The target was a class I SAM-dependent methyltransferase from Lysinibacillus.

Target sequence: MKPHNFENNLQTYNNPSDYDALYANYQDDLHYIQRYLGTKKDPIIELACGTGRIAIPLATHGIPVFGIDLHEGMIQHAIEKAQKQNVEVQFIVQDCTQLQLPITTKFMYMTGNSFQHFLTNDSQNALLQSVKKNLQPGGEFLFDTRNTILSELSVIDKYEEQTVTSNGEQRITFHREEYNPVTQILTCHAVHQQGGKIYEDFILLRYTYPLEMMRLLQQNGFDLVHLYGTWQKHEFHAQSPSMIVHVRSL

Starting nanobody, numbered sequentially along the chain: EVQLVESGGGLVQPGGSLTLSCAASGSIFSRYLLAWYRQAPGKKRELVAGITRGGSENYMDSVKGRFTISRDNAKNSVYLQMNSLRAEDTAVYYCTAGRESPWGGGGPGYWGQGTLVTVSS

Here is the predicted structure of the unmutated complex.
Amino acid sequence: MKPHNFENNLQTYNNPSDYDALYANYQDDLHYIQRYLGTKKDPIIELACGTGRIAIPLATHGIPVFGIDLHEGMIQHAIEKAQKQNVEVQFIVQDCTQLQLPITTKFMYMTGNSFQHFLTNDSQNALLQSVKKNLQPGGEFLFDTRNTILSELSVIDKYEEQTVTSNGEQRITFHREEYNPVTQILTCHAVHQQGGKIYEDFILLRYTYPLEMMRLLQQNGFDLVHLYGTWQKHEFHAQSPSMIVHVRSL
Amino acid sequence: EVQLVESGGGLVQPGGSLTLSCAASGSIFSRYLLAWYRQAPGKKRELVAGITRGGSENYMDSVKGRFTISRDNAKNSVYLQMNSLRAEDTAVYYCTAGRESPWGGGGPGYWGQGTLVTVSS
């Protein structure tokens, strides 16, 4: 009998905090940025800041942070989170491809693989031009994206997970991920079962090949400072999980 | 699809060491967050250690400094080095593989059969 592969996969998480522990203190991108900034207190801009996972800790250390996200609900949660921690961050609802900010800065960043939400060449160009307008001459931009590992993307991936919602209800989710190499988009489809109801979601993620990325950056007036495969600054190679892209405005 | 097979369990004296290994099949092993869980008799299963695709490690408080998780994607393997073993570490240990979810959350999607570790004089 395989009780853990059959019965227990659907019942494995009686304690949702176990699942959270797999991600609970993963803040390698925050640590990279902290080390890069050192003791500098110049204002910085975070793009696609979400609920302020990085912006808030940086502001706690006295760095003036502008956090930008398109989603008003995310920004509202970020404001509430900062208030509960007695931390001041300037959160702004804007489209990152059309930034209109009261400052220019020496450093901007966009982490959490948020670059993958820019699905088209036009949107990638618009993002980079918007960043350039808001950087001082010689200013730097840091972002990450998942590396295109063809052997992984060529397989339709299906998996299940069990979670507990914020109100304590148990949810099981069936995932299917399929990559289209023509558009370079991974379609992540989820079917959630909760309280006898079925809900469907999907997320689209654009992949950008390394040489494609270099061309994109050069065409938009950026010079490469570093390309790492992990936030620990390991050398980038074909099987690296990420591209950690650090560039300078020309 | 990923299949996981643990090995390395056994009987060990308090203060001793043991290395658990987990061999995996599947073309997408490197995409998975890998973890070890354990279940003592009459107790709930608990997360012992996890390691992300990028190599970031997490441990439960009671094993920090004593246990080390590692992964070798080229060999499709994950390991748990257990040092300074105590009687309360006695349990069946399970290797697991899960995916980072784009919606947040997630957990093990695949489980091994388990390997027994007994810490006893």

All structures and outcomes here are computational predictions, not laboratory measurements.

## Candidate 1: positions 28 and 57

Ile28 to Asn in CDR1, together with Glu57 to Thr in CDR2, outperformed the starting nanobody in silico. Ile28 had rested against the target's Glu152, Val155 and Asp157, whereas Asn only grazed the last two. Position 57 had no stable contact before or after. The binder's Ser30 lost its hydrogen bond to Glu152, while its Trp103 and Pro108 gained hydrogen bonds to target Asp201 and Gln162, the latter between backbones.

Removing a hydrophobic group beside acidic residues, or shedding a negative charge, may have helped, but neither substitution was tested alone. This candidate became the parent sequence.

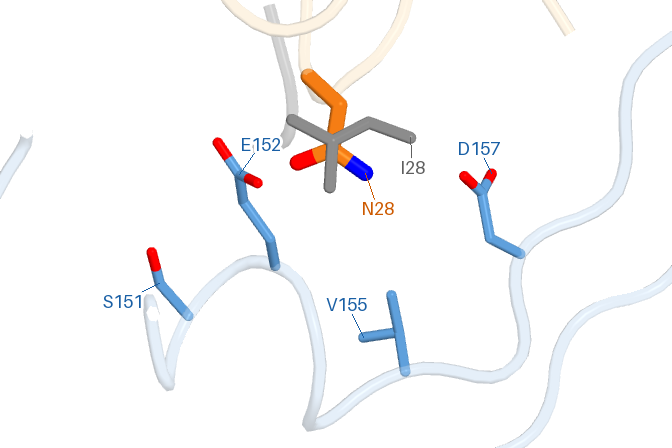
Ile28 to Asn near target Glu152, Val155 and Asp157, with the old side chain gray, the new one orange and target residues blue. In every panel, a dashed line is a polar contact in that particular model; the text counts only contacts that most of the models share.

## Candidate 2: position 103

With Trp103 to Arg in CDR3, the modelled interaction was essentially unchanged. Trp had covered a broad target patch including His175, Cys188, Ala190, Phe202 and Ile203. In a shifted pose, Arg kept the Ile203 contact, formed a salt bridge with Asp201 and hydrogen-bonded to the Cys188 backbone. These polar contacts plausibly offset the lost aromatic packing. The parent sequence kept Trp.

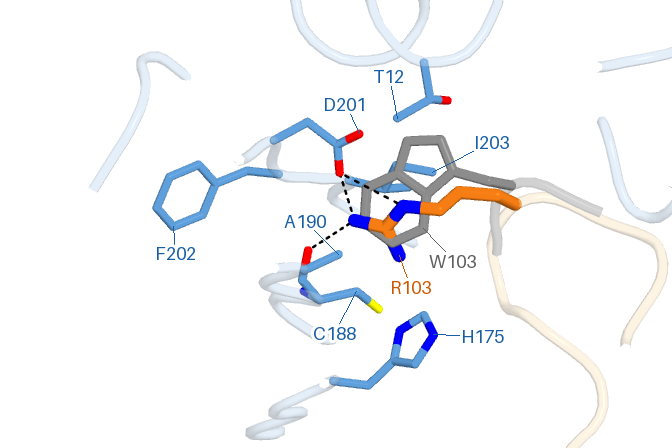
Trp103 to Arg, with target residues including Cys188, Asp201 and Ile203.

## Candidate 3: positions 34 and 105

Leu34 to Glu in CDR1 and Gly105 to Leu in CDR3 together performed about as well as the parent sequence in silico. Position 34 gave up a glancing contact with target Tyr19, and position 105 traded light contacts with Tyr19, Asp20 and Tyr23 for packing against Tyr26. CDR3 also gained contacts with target Tyr159 and Gln162. The additions brought no net benefit, and neither substitution was kept.

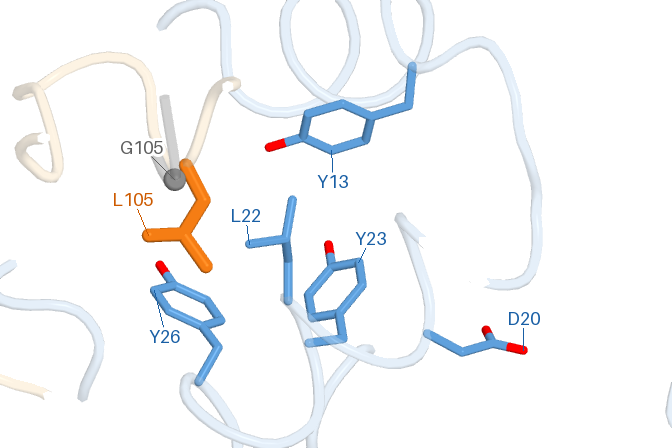
Gly105 to Leu, with target residues including Asp20, Tyr23 and Tyr26.

## Candidate 4: position 103

The candidate carrying Trp103 to Gly was expected to be a weaker binder. Gly only brushed the target's Tyr13 and Ile203, and new CDR2 contacts with Tyr26 and Gln232 did not make up the difference. Read alongside the Arg variant, this suggested that position 103 needed a long side chain able to engage the patch, though not necessarily an aromatic one. Trp stayed.

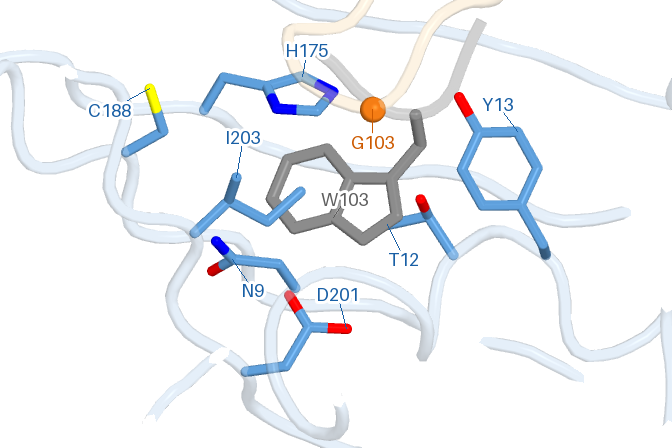
Trp103 to Gly, with target residues including Tyr13, His175, Asp201 and Ile203.

## Candidate 5: positions 31 and 107

Combining Arg31 to Ser in CDR1 with Gly107 to Gln in CDR3 made the modelled interaction much weaker. In the parent sequence, Arg31 formed salt bridges with the target's Glu152, Asp157 and Glu177, and the Gly107 backbone hydrogen-bonded to Glu161.

The variant could not be placed reliably, so its contacts were unknown. Ser lacks the charge and reach to bridge an acidic cluster, and Gln may have restricted the loop's backbone. Either or both could have been responsible, and both were dropped.

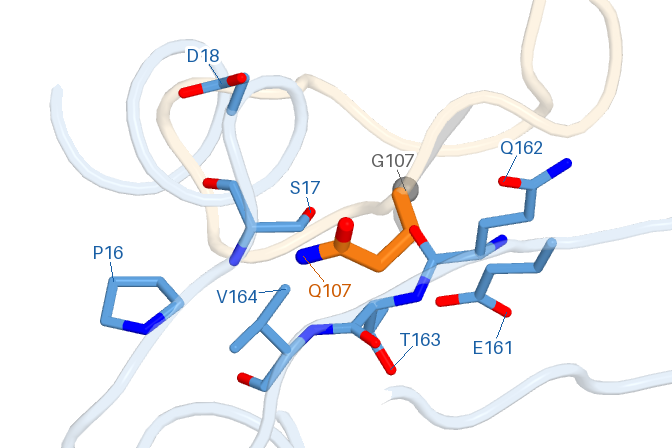
Gly107 to Gln, laid onto the parent's pose near target Glu161, Gln162 and Thr163.

## Candidate 6: position 52

Thr52 to Asn in CDR2 strengthened the modelled interaction. Thr had no consistent partner, whereas Asn lay against the target's Asn25. Its amide extends farther than the branched Thr side chain, which may have let it reach this polar loop residue. Although the binder's Pro102 lost its packing with target Ile203, the candidate became the parent sequence.

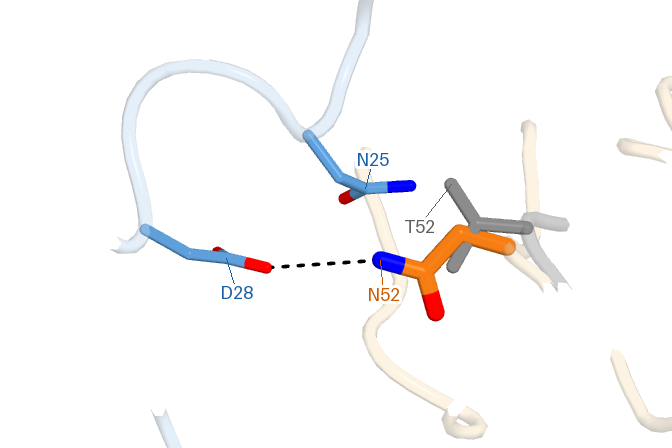
Thr52 to Asn beside target Asn25 and Asp28.

## Candidate 7: position 98

Gly98 to Glu in CDR3 underperformed in silico. Gly had only skimmed the target's Leu22, while Glu packed against Tyr23 and hydrogen-bonded to it. However, the pose moved. CDR3 gained packing with target Tyr159 and Leu205, but the binder lost the Glu100 salt bridge to Arg146, the Gly107 hydrogen bond to Glu161 and the Asn52 contact with Asn25. Making room for Glu apparently cost more than it returned, and Gly was retained.

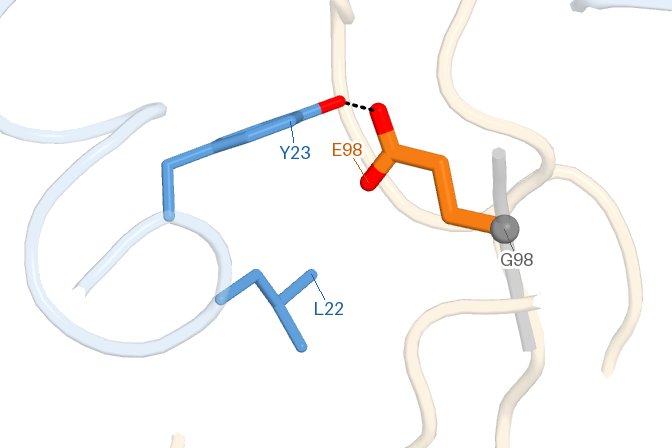
Gly98 to Glu beside target Leu22 and Tyr23.

## Candidate 8: position 33

Leu33 to Ile in CDR1 was expected to give a far weaker binder. Leu had packed against the target's Leu22, but Ile found no lasting contact, and the nanobody adopted a different pose. The two residues have the same size and similar hydrophobicity, so shape was the likely cause: Ile branches closer to the backbone. The substitution was discarded.

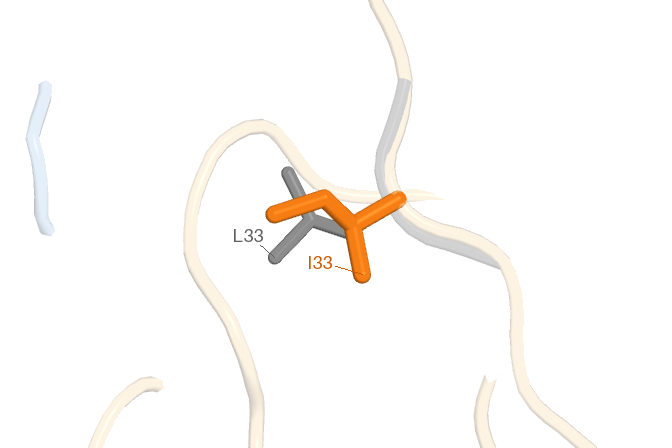
Leu33 to Ile, with the parent binder laid onto the candidate's pose and no target residue near enough to draw.

## Candidate 9: positions 56 and 106

Ser56 to Thr in CDR2, paired with Gly106 to Arg in CDR3, underperformed by a wide margin in silico. Position 56 switched its hydrogen bond from target Asp28 to Gln232. Where Gly106 had made only faint contacts, Arg packed against target Tyr13, Tyr19 and Tyr23 and formed a salt bridge with Asp20.

The pose shifted, however, and the binder lost its Asn25 contact and its backbone hydrogen bonds to Glu161 and Gln162. Those losses may have outweighed the gains, though the two substitutions' effects could not be separated. Neither was carried forward.

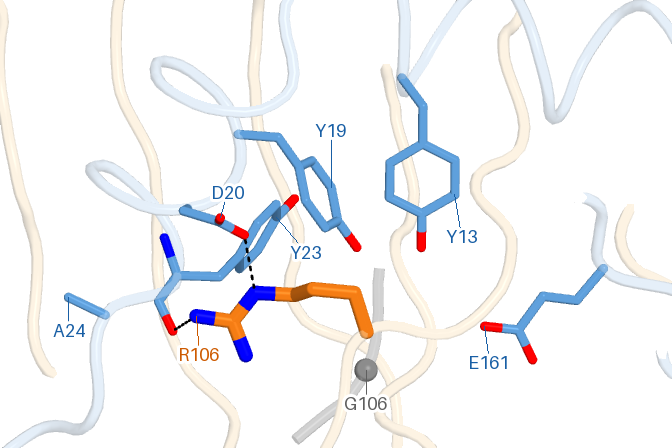
Gly106 to Arg, with target residues including Tyr13, Tyr19, Asp20 and Tyr23.

## Candidate 10: position 55

With Gly55 to Leu in CDR2, the nanobody was expected to be a stronger binder. Gly had no regular contact and Leu only grazed the target's Gln232, so the benefit was probably indirect. The surrounding loop gathered around target Tyr26: the binder's Ile51 backbone hydrogen-bonded to it, and Asn52 and Ser56 packed against it. Asn52 left target Asn25, and Trp103 lost contact with Cys188. Replacing a flexible Gly may have favored this loop shape. Leu55 joined the parent sequence.

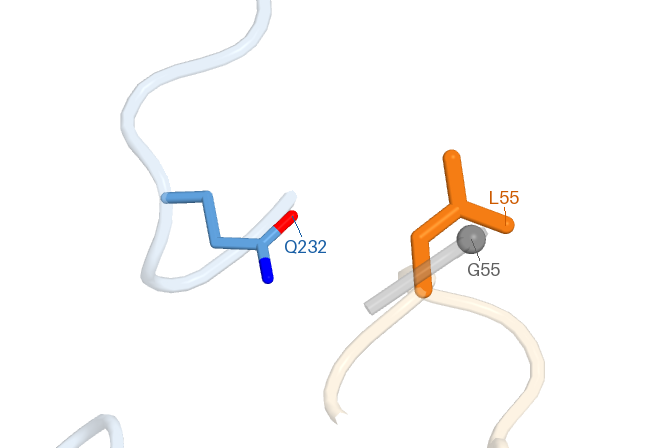
Gly55 to Leu near target Gln232.

## Candidate 11: position 98

When Gly98 to Glu was tried in the updated parent sequence, the modelled interaction became much weaker. Gly had lightly touched the target's Tyr23, and this time Glu found no stable partner. The pose shifted, breaking the binder's Leu33 packing with Tyr23 and the backbone hydrogen bonds from Ser101 to Arg146 and Gly107 to Glu161. New contacts with target Asp28, Ile203 and Leu205 did not compensate. Both Glu variants suggested little tolerance here for a larger, acidic residue, and Gly remained.

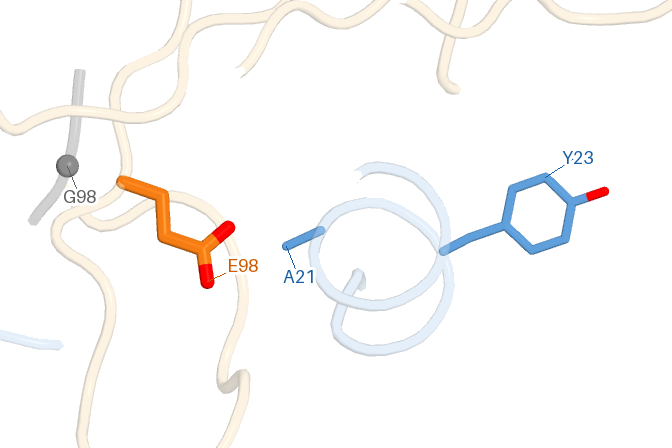
Gly98 to Glu near target Ala21 and Tyr23.

## Candidate 12: position 51

Ile51 to Phe in CDR2 heavily underperformed in silico. The position lost its backbone hydrogen bond to target Tyr26 and gained nothing in return. As the pose moved, the binder's Ser56 and Asn58 came off Tyr26, and Leu33 came off Tyr23. Because Ile had engaged the target through its backbone, the bulkier ring probably acted by disturbing the loop. Phe was not adopted.

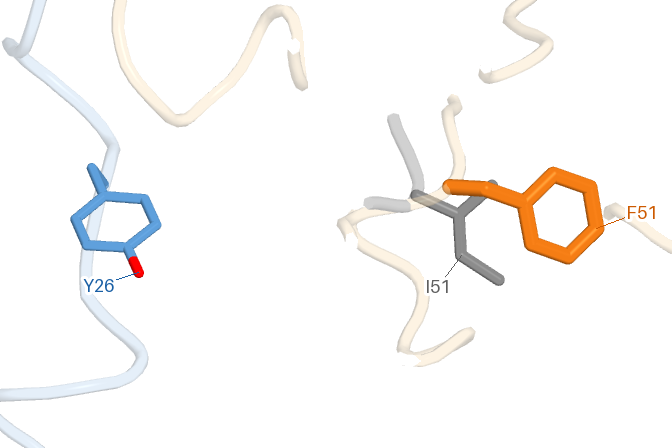
Ile51 to Phe near target Tyr26.

## Candidate 13: position 51

Ile51 to Leu weakened the modelled interaction. The backbone hydrogen bond to target Tyr26 again disappeared, along with packing on that ring by the binder's Asn52, Ser56 and Asn58. Regained contacts with target Glu177 and Cys188 were not enough. Since even an isomer disturbed the site, Ile's particular shape seemed to support CDR2, and it was kept.

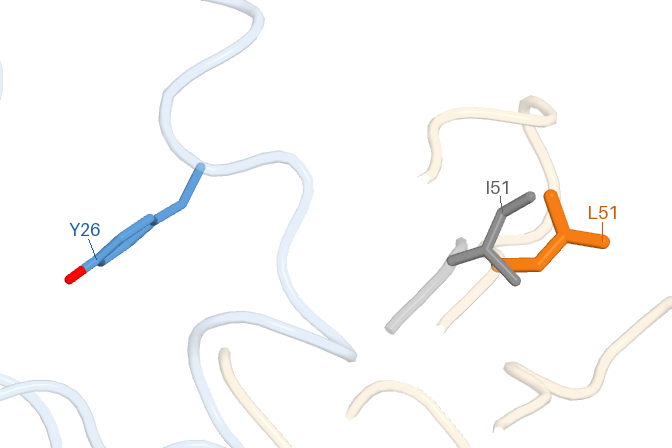
Ile51 to Leu near target Tyr26.

## Candidate 14: position 50

Gly50 to Phe in CDR2 was expected to yield a weaker binder. Gly had sat just within reach of the target's Leu22 and Tyr26. Phe packed against Tyr23, but the binder's Ile51, Asn52 and Ser56 all lost their Tyr26 contacts. The added ring may have kept the loop from settling around Tyr26. The parent sequence was left unchanged.

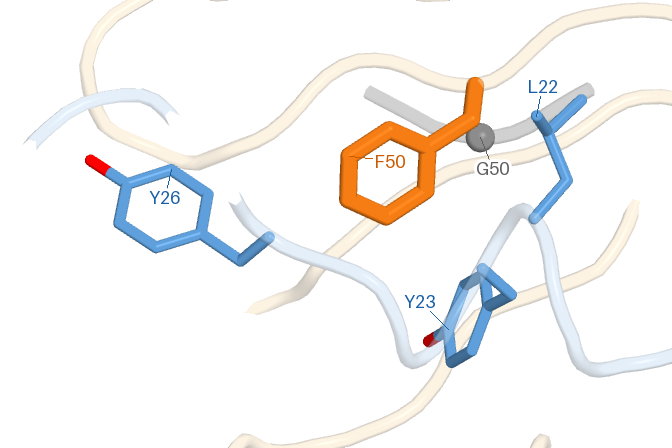
Gly50 to Phe among target Leu22, Tyr23 and Tyr26.

## What the predictions favored

Candidate 10 was the best overall, carrying Ile28 to Asn, Thr52 to Asn, Gly55 to Leu and Glu57 to Thr. It far outperformed the starting nanobody in silico, with a confidently predicted interface.

Final sequence: EVQLVESGGGLVQPGGSLTLSCAASGSNFSRYLLAWYRQAPGKKRELVAGINRGLSTNYMDSVKGRFTISRDNAKNSVYLQMNSLRAEDTAVYYCTAGRESPWGGGGPGYWGQGTLVTVSS

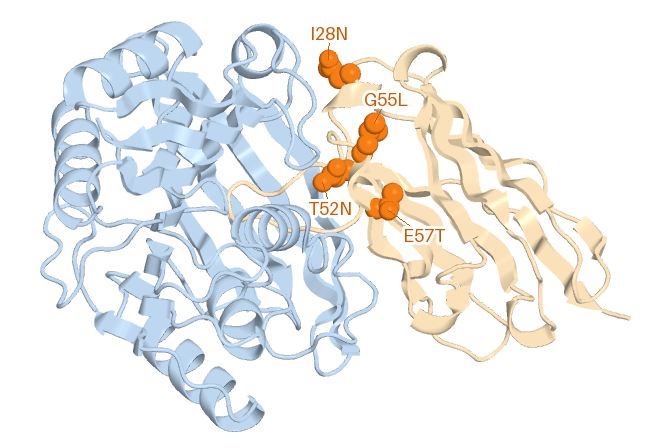
The final complex, with the target pale blue, the binder pale orange and side chains that differ from the start as orange spheres.

The predictions favored positive charge facing the target's Glu152, Asp157 and Glu177, supplied by the binder's Arg31, Arg53 and Arg99, while its Glu100 paired with target Arg146. Binder position 103 needed a large side chain against target Asp201 and Ile203: Trp and Arg performed alike, and Gly fell short. The backbone of binder Gly107 and Pro108 secured CDR3 to target Glu161 and Gln162.

Around the target's Leu22, Tyr23 and Tyr26, shape appeared decisive. The preferred binder had Leu33 and Ile51 rather than their isomers, Asn52, Ser56 and Asn58 against Tyr26, and Leu at position 55. Asn28 and Thr57 were supported only as a pair.

The predictions disfavored Phe at binder positions 50 and 51, Glu at 98, and the combinations of Ser31 with Gln107 and Thr56 with Arg106. Larger side chains that won contacts of their own tended to underperform when they displaced the CDR2 packing around Tyr26 or the CDR3 backbone hydrogen bonds.